Target, an acyl-CoA synthetase from Photobacterium: MNKLLITLVMLDISTGANAFTRDMNHESRNIVAGVSDSREGAMRKGQDFATNLKSESPSRLKRTLGIYEYGMKTNTIKVDDSRIKIDEFSTASGQVKYRAVVNVDYSYDKYLSDNR

Starting design, a 93-residue minibinder: MIREKIRELIDAGLDDPVAFEEFLETHEELAPFGHRARNAFYAVQQGISLEQIERIAEEAERLAEEEPEFAEEDRLFVEFLRLLRERLEERAQ

A model of the two together, with the target as the first chain:
């Protein structure tokens, strides 16, 4: 099994969520949902992203979360929870902007690796 | 062409990360892989290597072969990653 389930969506997050692999696979990802000129706008983008996750097919969800693990049972992917964090930052020109970061907890089952 | 828009997206973002977000918001044709592109761009800002970018591109190609429902957008994402890697290599010279 490839323990390098590190995908491009691992901004500031480790892959240590594999602590539950003996029962089922639980993982967490931080995903940037967008940037806005206002805190409220960033929150709306985070909320829209989180809402859309709930309606995505498993195949689409796999792509949105950036999950590329071989042997995953795609139809078992489930979003367990999500939480929005708003990061305030300054641009090079001194403007204040807001970044919506959605922490997504998800779970899935997988088949045994073909390599024994 | 979509390829030209992908190049514009990359150039905008490497000069100004806020411009990256604005470009994605104003170009619906990029939406099918836009979240993936955004998160790749932020991973670059966090210091992922050019080798890691290529590894992600290889994994996305494999996914396009195995789950063809989204193969077109997967391949566009692969193209984004490879153009991004090329541009980063050019700027490192």
């Amino acid at each position: 099994m490839n323990k390098l389930l590190i995908t491009l969506v691992m901004l500031d997050i480790s892959t240590g969520a594999n602590a539950f692999t003996r029962d089922m696979n639980h993982e967490s990802r931080n995903i940037v949902a967008g940037v806005s000129d206002s805190r409220e706008g960033a929150m709306r983008k985070g909320q829209d992203f989180a809402t859309n996750l709930k309606s995505e097919s498993p195949s689409r969800l796999k792509r949105t979360l950036g999950i590329y693990e071989y042997g995953m049972k795609t139809n078992t992917i489930k979003v367990d929870d999500s939480r929005i964090k708003i990061d305030e930052f300054s641009t090079a020109s001194g403007q204040v902007k807001y970044r919506a970061v959605v922490n997504v907890d998800y779970s899935y089952d997988k088949y045994l690796s073909d390599n024994r | 062409m979509i390829r030209e828009k992908i190049r514009e997206l990359i150039d905008a973002g490497l000069d100004d990360p806020v411009a990256f977000e604005e470009f994605l918001e104003t170009h619906e044709e990029l939406a099918p892989f836009g979240h993936r592109a955004r998160n790749a761009f932020y991973a670059v800002q966090q210091g992922i290597s050019l080798e890691q970018i290529e590894r992600i591109a290889e994994e996305a190609e494999r996914l396009a072969e195995e789950e063809p429902e989204f193969a077109e957008e997967d391949r566009l994402f692969v193209e984004f990653l490879r153009l991004l890697r090329e541009r980063l290599e050019e700027r490192a010279q």

The site has two parts. The target's strands offer a largely nonpolar surface from Ile31 to Val35, near Phe49, Lys97 and Arg99. A target helix presents Ser59 and the positively charged Arg60, Lys62 and Arg63, with Tyr68 in the loop beyond.

All structures and changes in binding described here come from computation, not experiment. Each candidate is built on and compared with the baseline, the best design so far.

## Candidate 1: P32E and Y42N

The binder's loop residue Pro32 grazes target Arg60, while its Tyr42, in helix 3, lies against target Val32 and Arg99. Provided both substitutions are present, the binder's hold is predicted to loosen. Glu32 forms a salt bridge with Arg60, but Asn42 keeps only Val32, and binder Glu67 loses hydrogen bonds. These losses may outweigh the new charge pair.

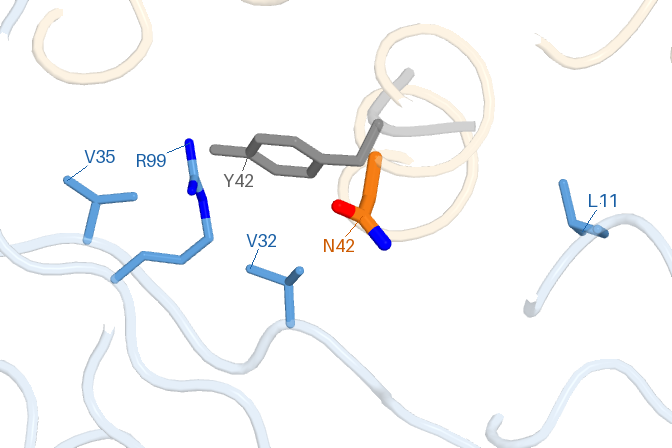
Y42N beside target Val32 and Arg99, with the old side chain gray, the new one orange and target residues blue. Only one of the repeated predictions is pictured each time, with dashes for its possible hydrogen bonds; the text follows the consensus of the predictions, so the two can differ.

## Candidate 2: R38F and E67W

Binder Arg38, in helix 3, lies along target Val32 to Gly34. The binder's loop residue Glu67 pairs with target Lys62 and Arg63 and hydrogen-bonds to Ser59 and Thr74. Following these substitutions, the complex shows greatly impaired predicted binding. Both rings find contacts, but Trp67 retains none of the glutamate's polar bonds, a likely cost beside a basic helix.

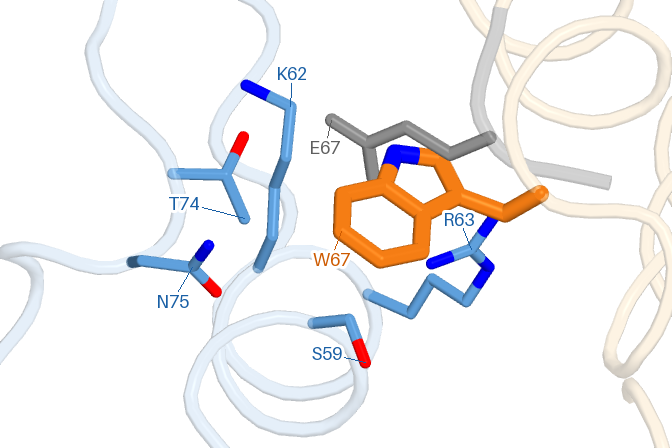
E67W among target Ser59, Lys62, Arg63 and Thr74.

## Candidate 3: E59V and E73Y

In binder helix 4, Glu59 rests on target Tyr68; in helix 5, Glu73 forms a salt bridge with target Arg60. With both substitutions in place, the binder is expected to fall far below the baseline. Val59 loses touch with the target, Tyr73 only brushes Arg60, and binder Glu67 loses hydrogen bonds. Weaker polar pairing is a plausible cause, though neither substitution is tested alone.

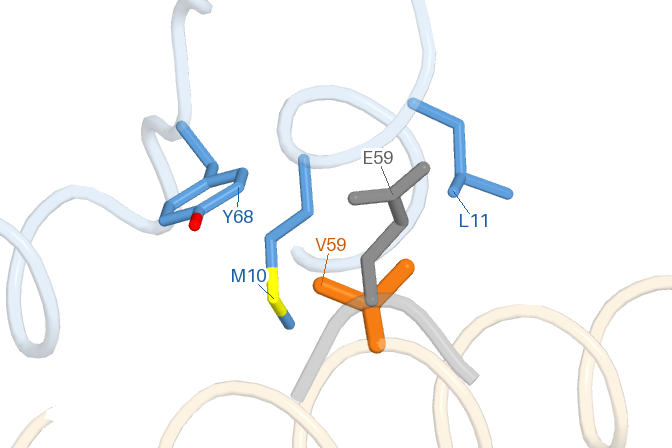
E59V near target Tyr68.

## Candidate 4: A40L and E73Y

Ala40, in binder helix 3, has no lasting target contact, whereas binder Glu73 pairs with target Arg60. Provided both are replaced, the modelled hold loosens sharply. Neither new side chain engages the target steadily, and the binder shifts position. The missing salt bridge is again a suspect, although the bulkier leucine could also disturb the fit.

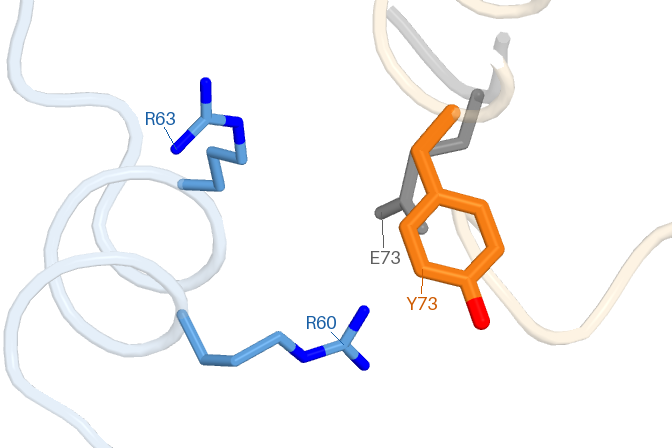
E73Y near target Arg60 and Arg63.

## Candidate 5: V18A and H35L

Binder Val18, in helix 2, touches target Lys97, and binder His35, in helix 3, meets target Phe49. Following the substitutions, the complex shows improved predicted binding, and both enter the baseline. Ala18 preserves the Lys97 contact, while Leu35 reaches target Thr64 as well as Phe49. Leucine probably suits this spot because it covers an aromatic ring without burying polar atoms, but the alanine may share the credit.

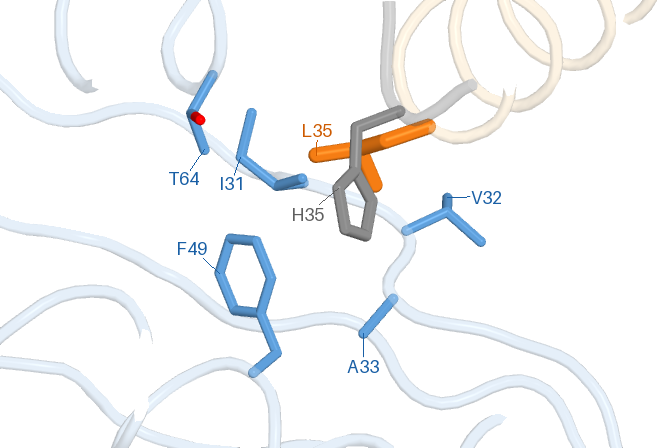
H35L beside target Phe49 and Thr64.

## Candidate 6: A18E and R38K

Binder Ala18 touches target Lys97; binder Arg38 covers target Val32 to Gly34 and now hydrogen-bonds to the Ala33 backbone. With both substitutions in place, the binder roughly matches the baseline in predicted binding, so neither is kept. Glu18 touches Lys97 without forming a salt bridge. Lys38 keeps the hydrogen bond but gives up the packing, a loss perhaps offset by a new bond from binder Glu21 to the backbone of target Val35.

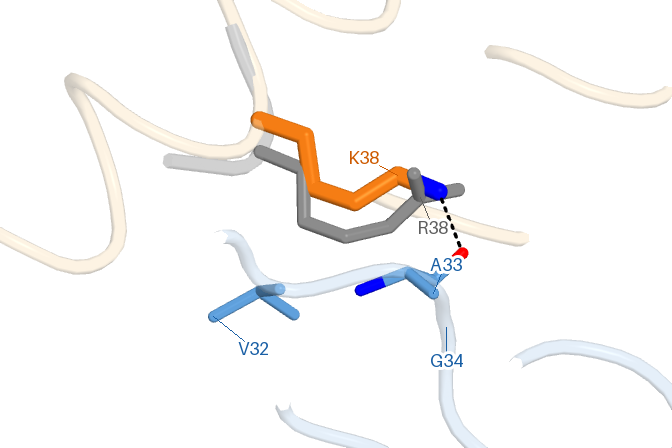
R38K along target Val32, Ala33 and Gly34.

## Candidate 7: R38F and F70W

Binder Arg38 follows the target strand, and the binder's loop residue Phe70 sits against target Ser59, Arg60 and Arg63. Provided both substitutions are present, the hold is expected to weaken. Trp70 hydrogen-bonds to Ser59, but Phe38 cannot bond to the backbone of target Ala33, and binder Leu35 leaves target Thr64. A rigid ring may fit the strand less well than a flexible hydrogen-bond donor.

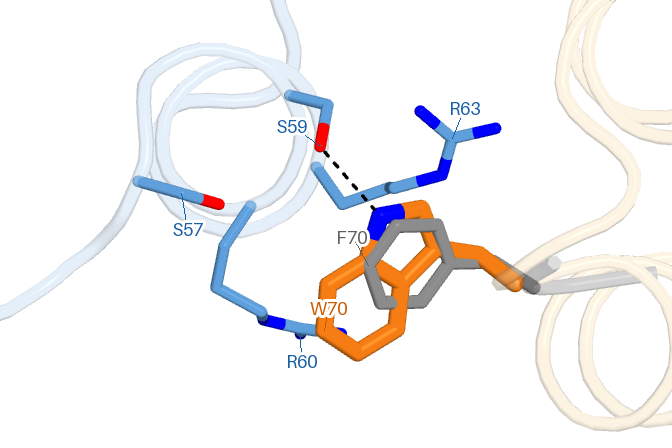
F70W beside target Ser59, Arg60 and Arg63.

## Candidate 8: E25R and R36D

Glu25, in binder helix 2, pairs with target Lys45, while Arg36, in binder helix 3, leans on target Arg63 despite their like charges. Following the two charge reversals, computed binding is severely impaired. Arg25 makes no stable contact, Asp36 hardly reaches Arg63, and the binder moves. Aspartate seems too short to exploit its favorable charge, so a salt bridge and packing are surrendered for little return.

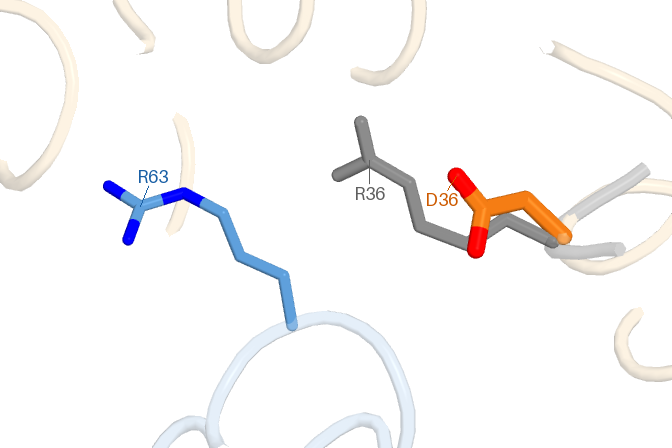
R36D near target Arg63.

## Candidate 9: L35Q and R38W

Binder Leu35 contacts target Phe49 and Thr64, a helical turn from binder Arg38 on the target strand. With both replaced, the binder is predicted to underperform the baseline by a wide margin. Gln35 bonds to the backbone of target Val32 but loses Thr64, and Trp38 abandons target Ala33 and Gly34. Polarity beside Phe49, bulk against the strand, or both could be responsible.

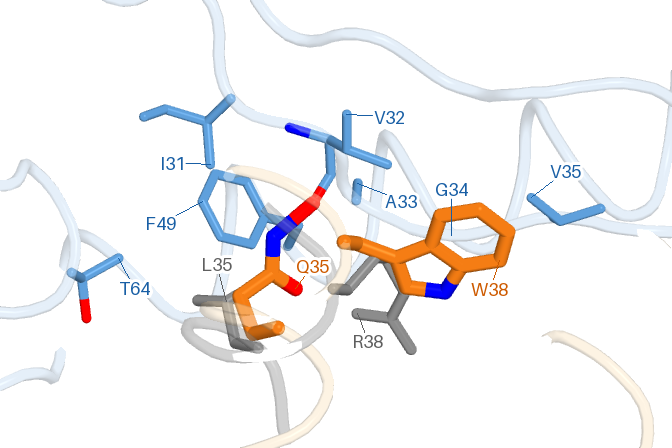
L35Q and R38W with target Ile31 to Val35, Phe49 and Thr64.

## Candidate 10: L63Q and E73Y

Leu63, in binder helix 4, nestles among target Lys62, Arg63 and Tyr68; binder Glu73 pairs with target Arg60. Provided both substitutions are present, the predicted hold loosens. Gln63 gains hydrogen bonds to target Arg63 and Ile67 but leaves Tyr68, and Tyr73 rests on Arg63. The new bonds apparently do not repay the lost packing and salt bridge.

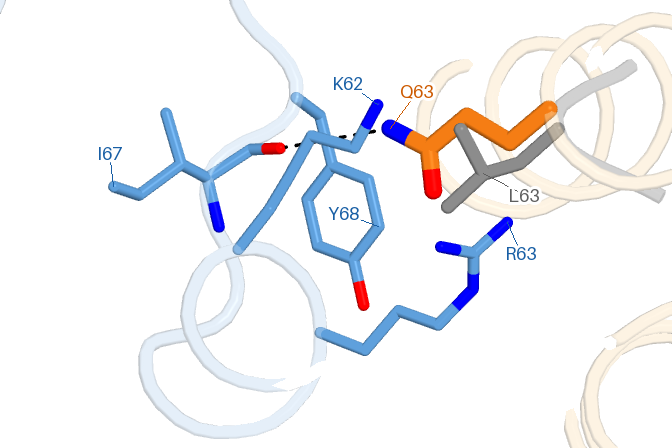
L63Q among target Lys62, Arg63, Ile67 and Tyr68.

## Candidate 11: N39M and I56L

Asn39, in binder helix 3, touches target Ile31 and Val32 and hydrogen-bonds to the latter's backbone. Ile56, in binder helix 4, skims target Tyr68. Following the substitutions, the complex shows much poorer modelled binding. Leu56 settles against Tyr68 and Met39 keeps the packing, but the hydrogen bond disappears. Covering a backbone polar group without giving it a partner is generally costly, and may be so here.

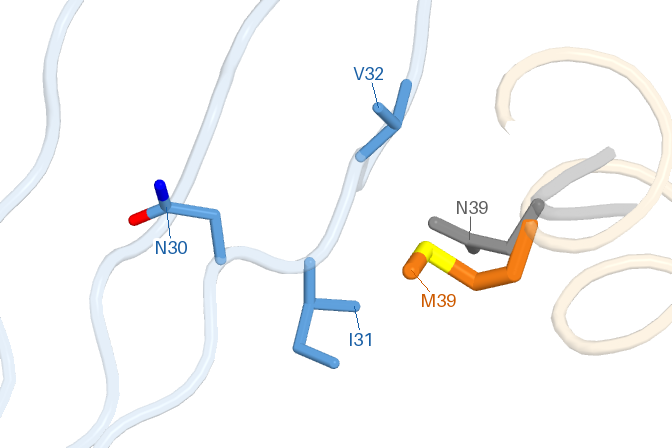
N39M beside target Asn30, Ile31 and Val32.

## Candidate 12: R36K and E67L

Binder Arg36 lies against target Arg63, and binder Glu67 forms salt bridges with target Lys62 and Arg63. With both substitutions in place, predicted binding falls far short of the baseline. Lys36 keeps the repulsion without the packing, Leu67 offers only packing, and the binder shifts, shedding strand contacts. As with E67W, removing the acid likely leaves the target's positive charges poorly compensated.

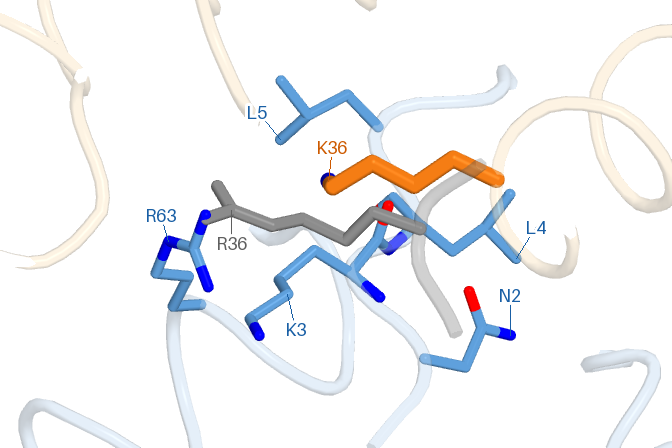
R36K near target Arg63 and Asn2 to Leu5.

## Candidate 13: Y42F and F77V

Binder Tyr42 contacts target Val32 and Arg99, while Phe77, in binder helix 5, just reaches target Tyr68. Provided both substitutions are present, the hold is expected to stay about the same, and the baseline stands. Phe42 keeps both contacts, and Val77 has no steady partner. The ring at position 42 thus seems to matter more than its hydroxyl.

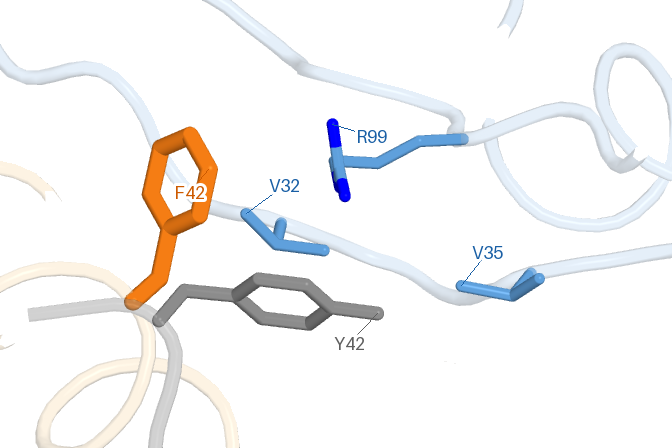
Y42F beside target Val32 and Arg99.

## Candidate 14: Q45E and E67D

Gln45, in binder helix 3, makes glancing contact with target Arg99, and binder Glu67 pairs with target Lys62 and Arg63. Following the substitutions, predicted binding improves, and both are carried forward. Glu45 forms a salt bridge with Arg99. In a shifted binding position, Asp67 gives up Lys62 but keeps the Arg63 bridge and hydrogen-bonds to target Ser59 and Arg63. The added charge pair, the fit of the shorter acid, or both may explain the gain.

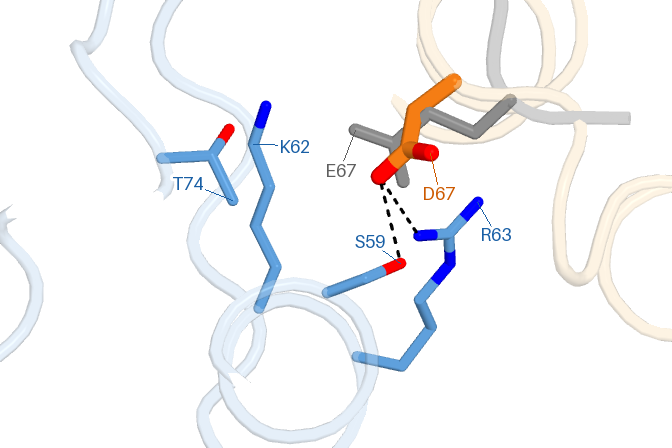
E67D among target Ser59, Lys62 and Arg63.

## Candidate 15: A60F and E73D

Ala60, in binder helix 4, now touches target Tyr68, and binder Glu73 still pairs with target Arg60. With both replaced, the binder is computed to underperform the baseline greatly. Asp73 loses the salt bridge, and Phe60 contacts Tyr68 while binder Leu63 no longer does. Aspartate probably lacks the reach needed here, and the ring may crowd its neighbor.

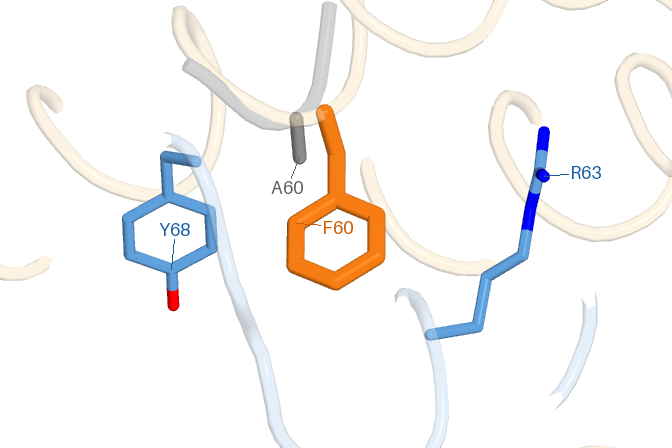
A60F near target Arg63 and Tyr68.

## Candidate 16: D15Q and E59G

Asp15, in binder helix 1, has no regular target partner, and binder Glu59 rests on target Tyr68. Provided both substitutions are present, the predicted hold tightens, and both join the baseline. Gln15 meets target Ala92, and binder Ala18 gains target Phe89. Gly59 nearly releases Tyr68, but binder Ile56 now lies against it and binder Arg62 bonds to its backbone. Removing a side chain may let these neighbors approach, though Gln15 could equally contribute.

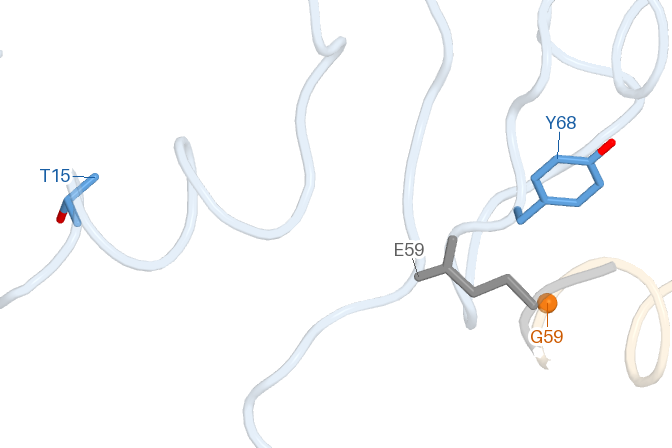
E59G near target Tyr68.

## The resulting design

Candidate 16 is the best overall: MIREKIRELIDAGLQDPAAFEEFLETHEELAPFGLRARNAFYAVEQGISLEQIERIAEGAERLAEEDPEFAEEDRLFVEFLRLLRERLEERAQ

It carries D15Q, V18A, H35L, Q45E, E59G and E67D. Its predicted binding is far better than that of the starting design, and its interface is modelled with confidence.

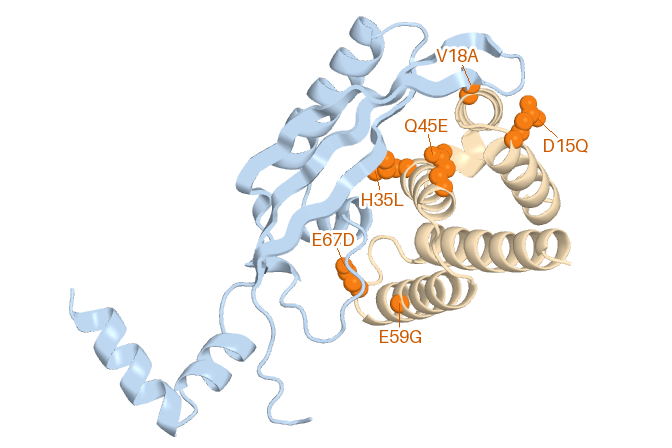
The final complex, with the target pale blue, the binder pale orange and side chains that differ from the start as orange spheres.

Because substitutions come in pairs, preferences at single positions remain inferences. Along the target's strands and Phe49, the predictions favor a binder with nonpolar leucine at 35, a flexible hydrogen-bond donor at 38, backbone-bonding asparagine at 39, an aromatic ring at 42 and glutamate at 45 facing target Arg99. Binder Gln15 and Ala18 extend this surface.

At the target's basic helix, they favor acids of suitable length: aspartate or glutamate at binder position 67, and glutamate at 73. Binder Arg36, Leu63 and Phe70 supply packing, binder Asp74 adds an untested salt bridge, and position 59 can do without a side chain. The predictions argue against removing the acids at 67 or 73, shortening the one at 73, placing large rings at 38 or 60, reversing the charges at 25 and 36 together, or trading a backbone hydrogen bond for nonpolar bulk.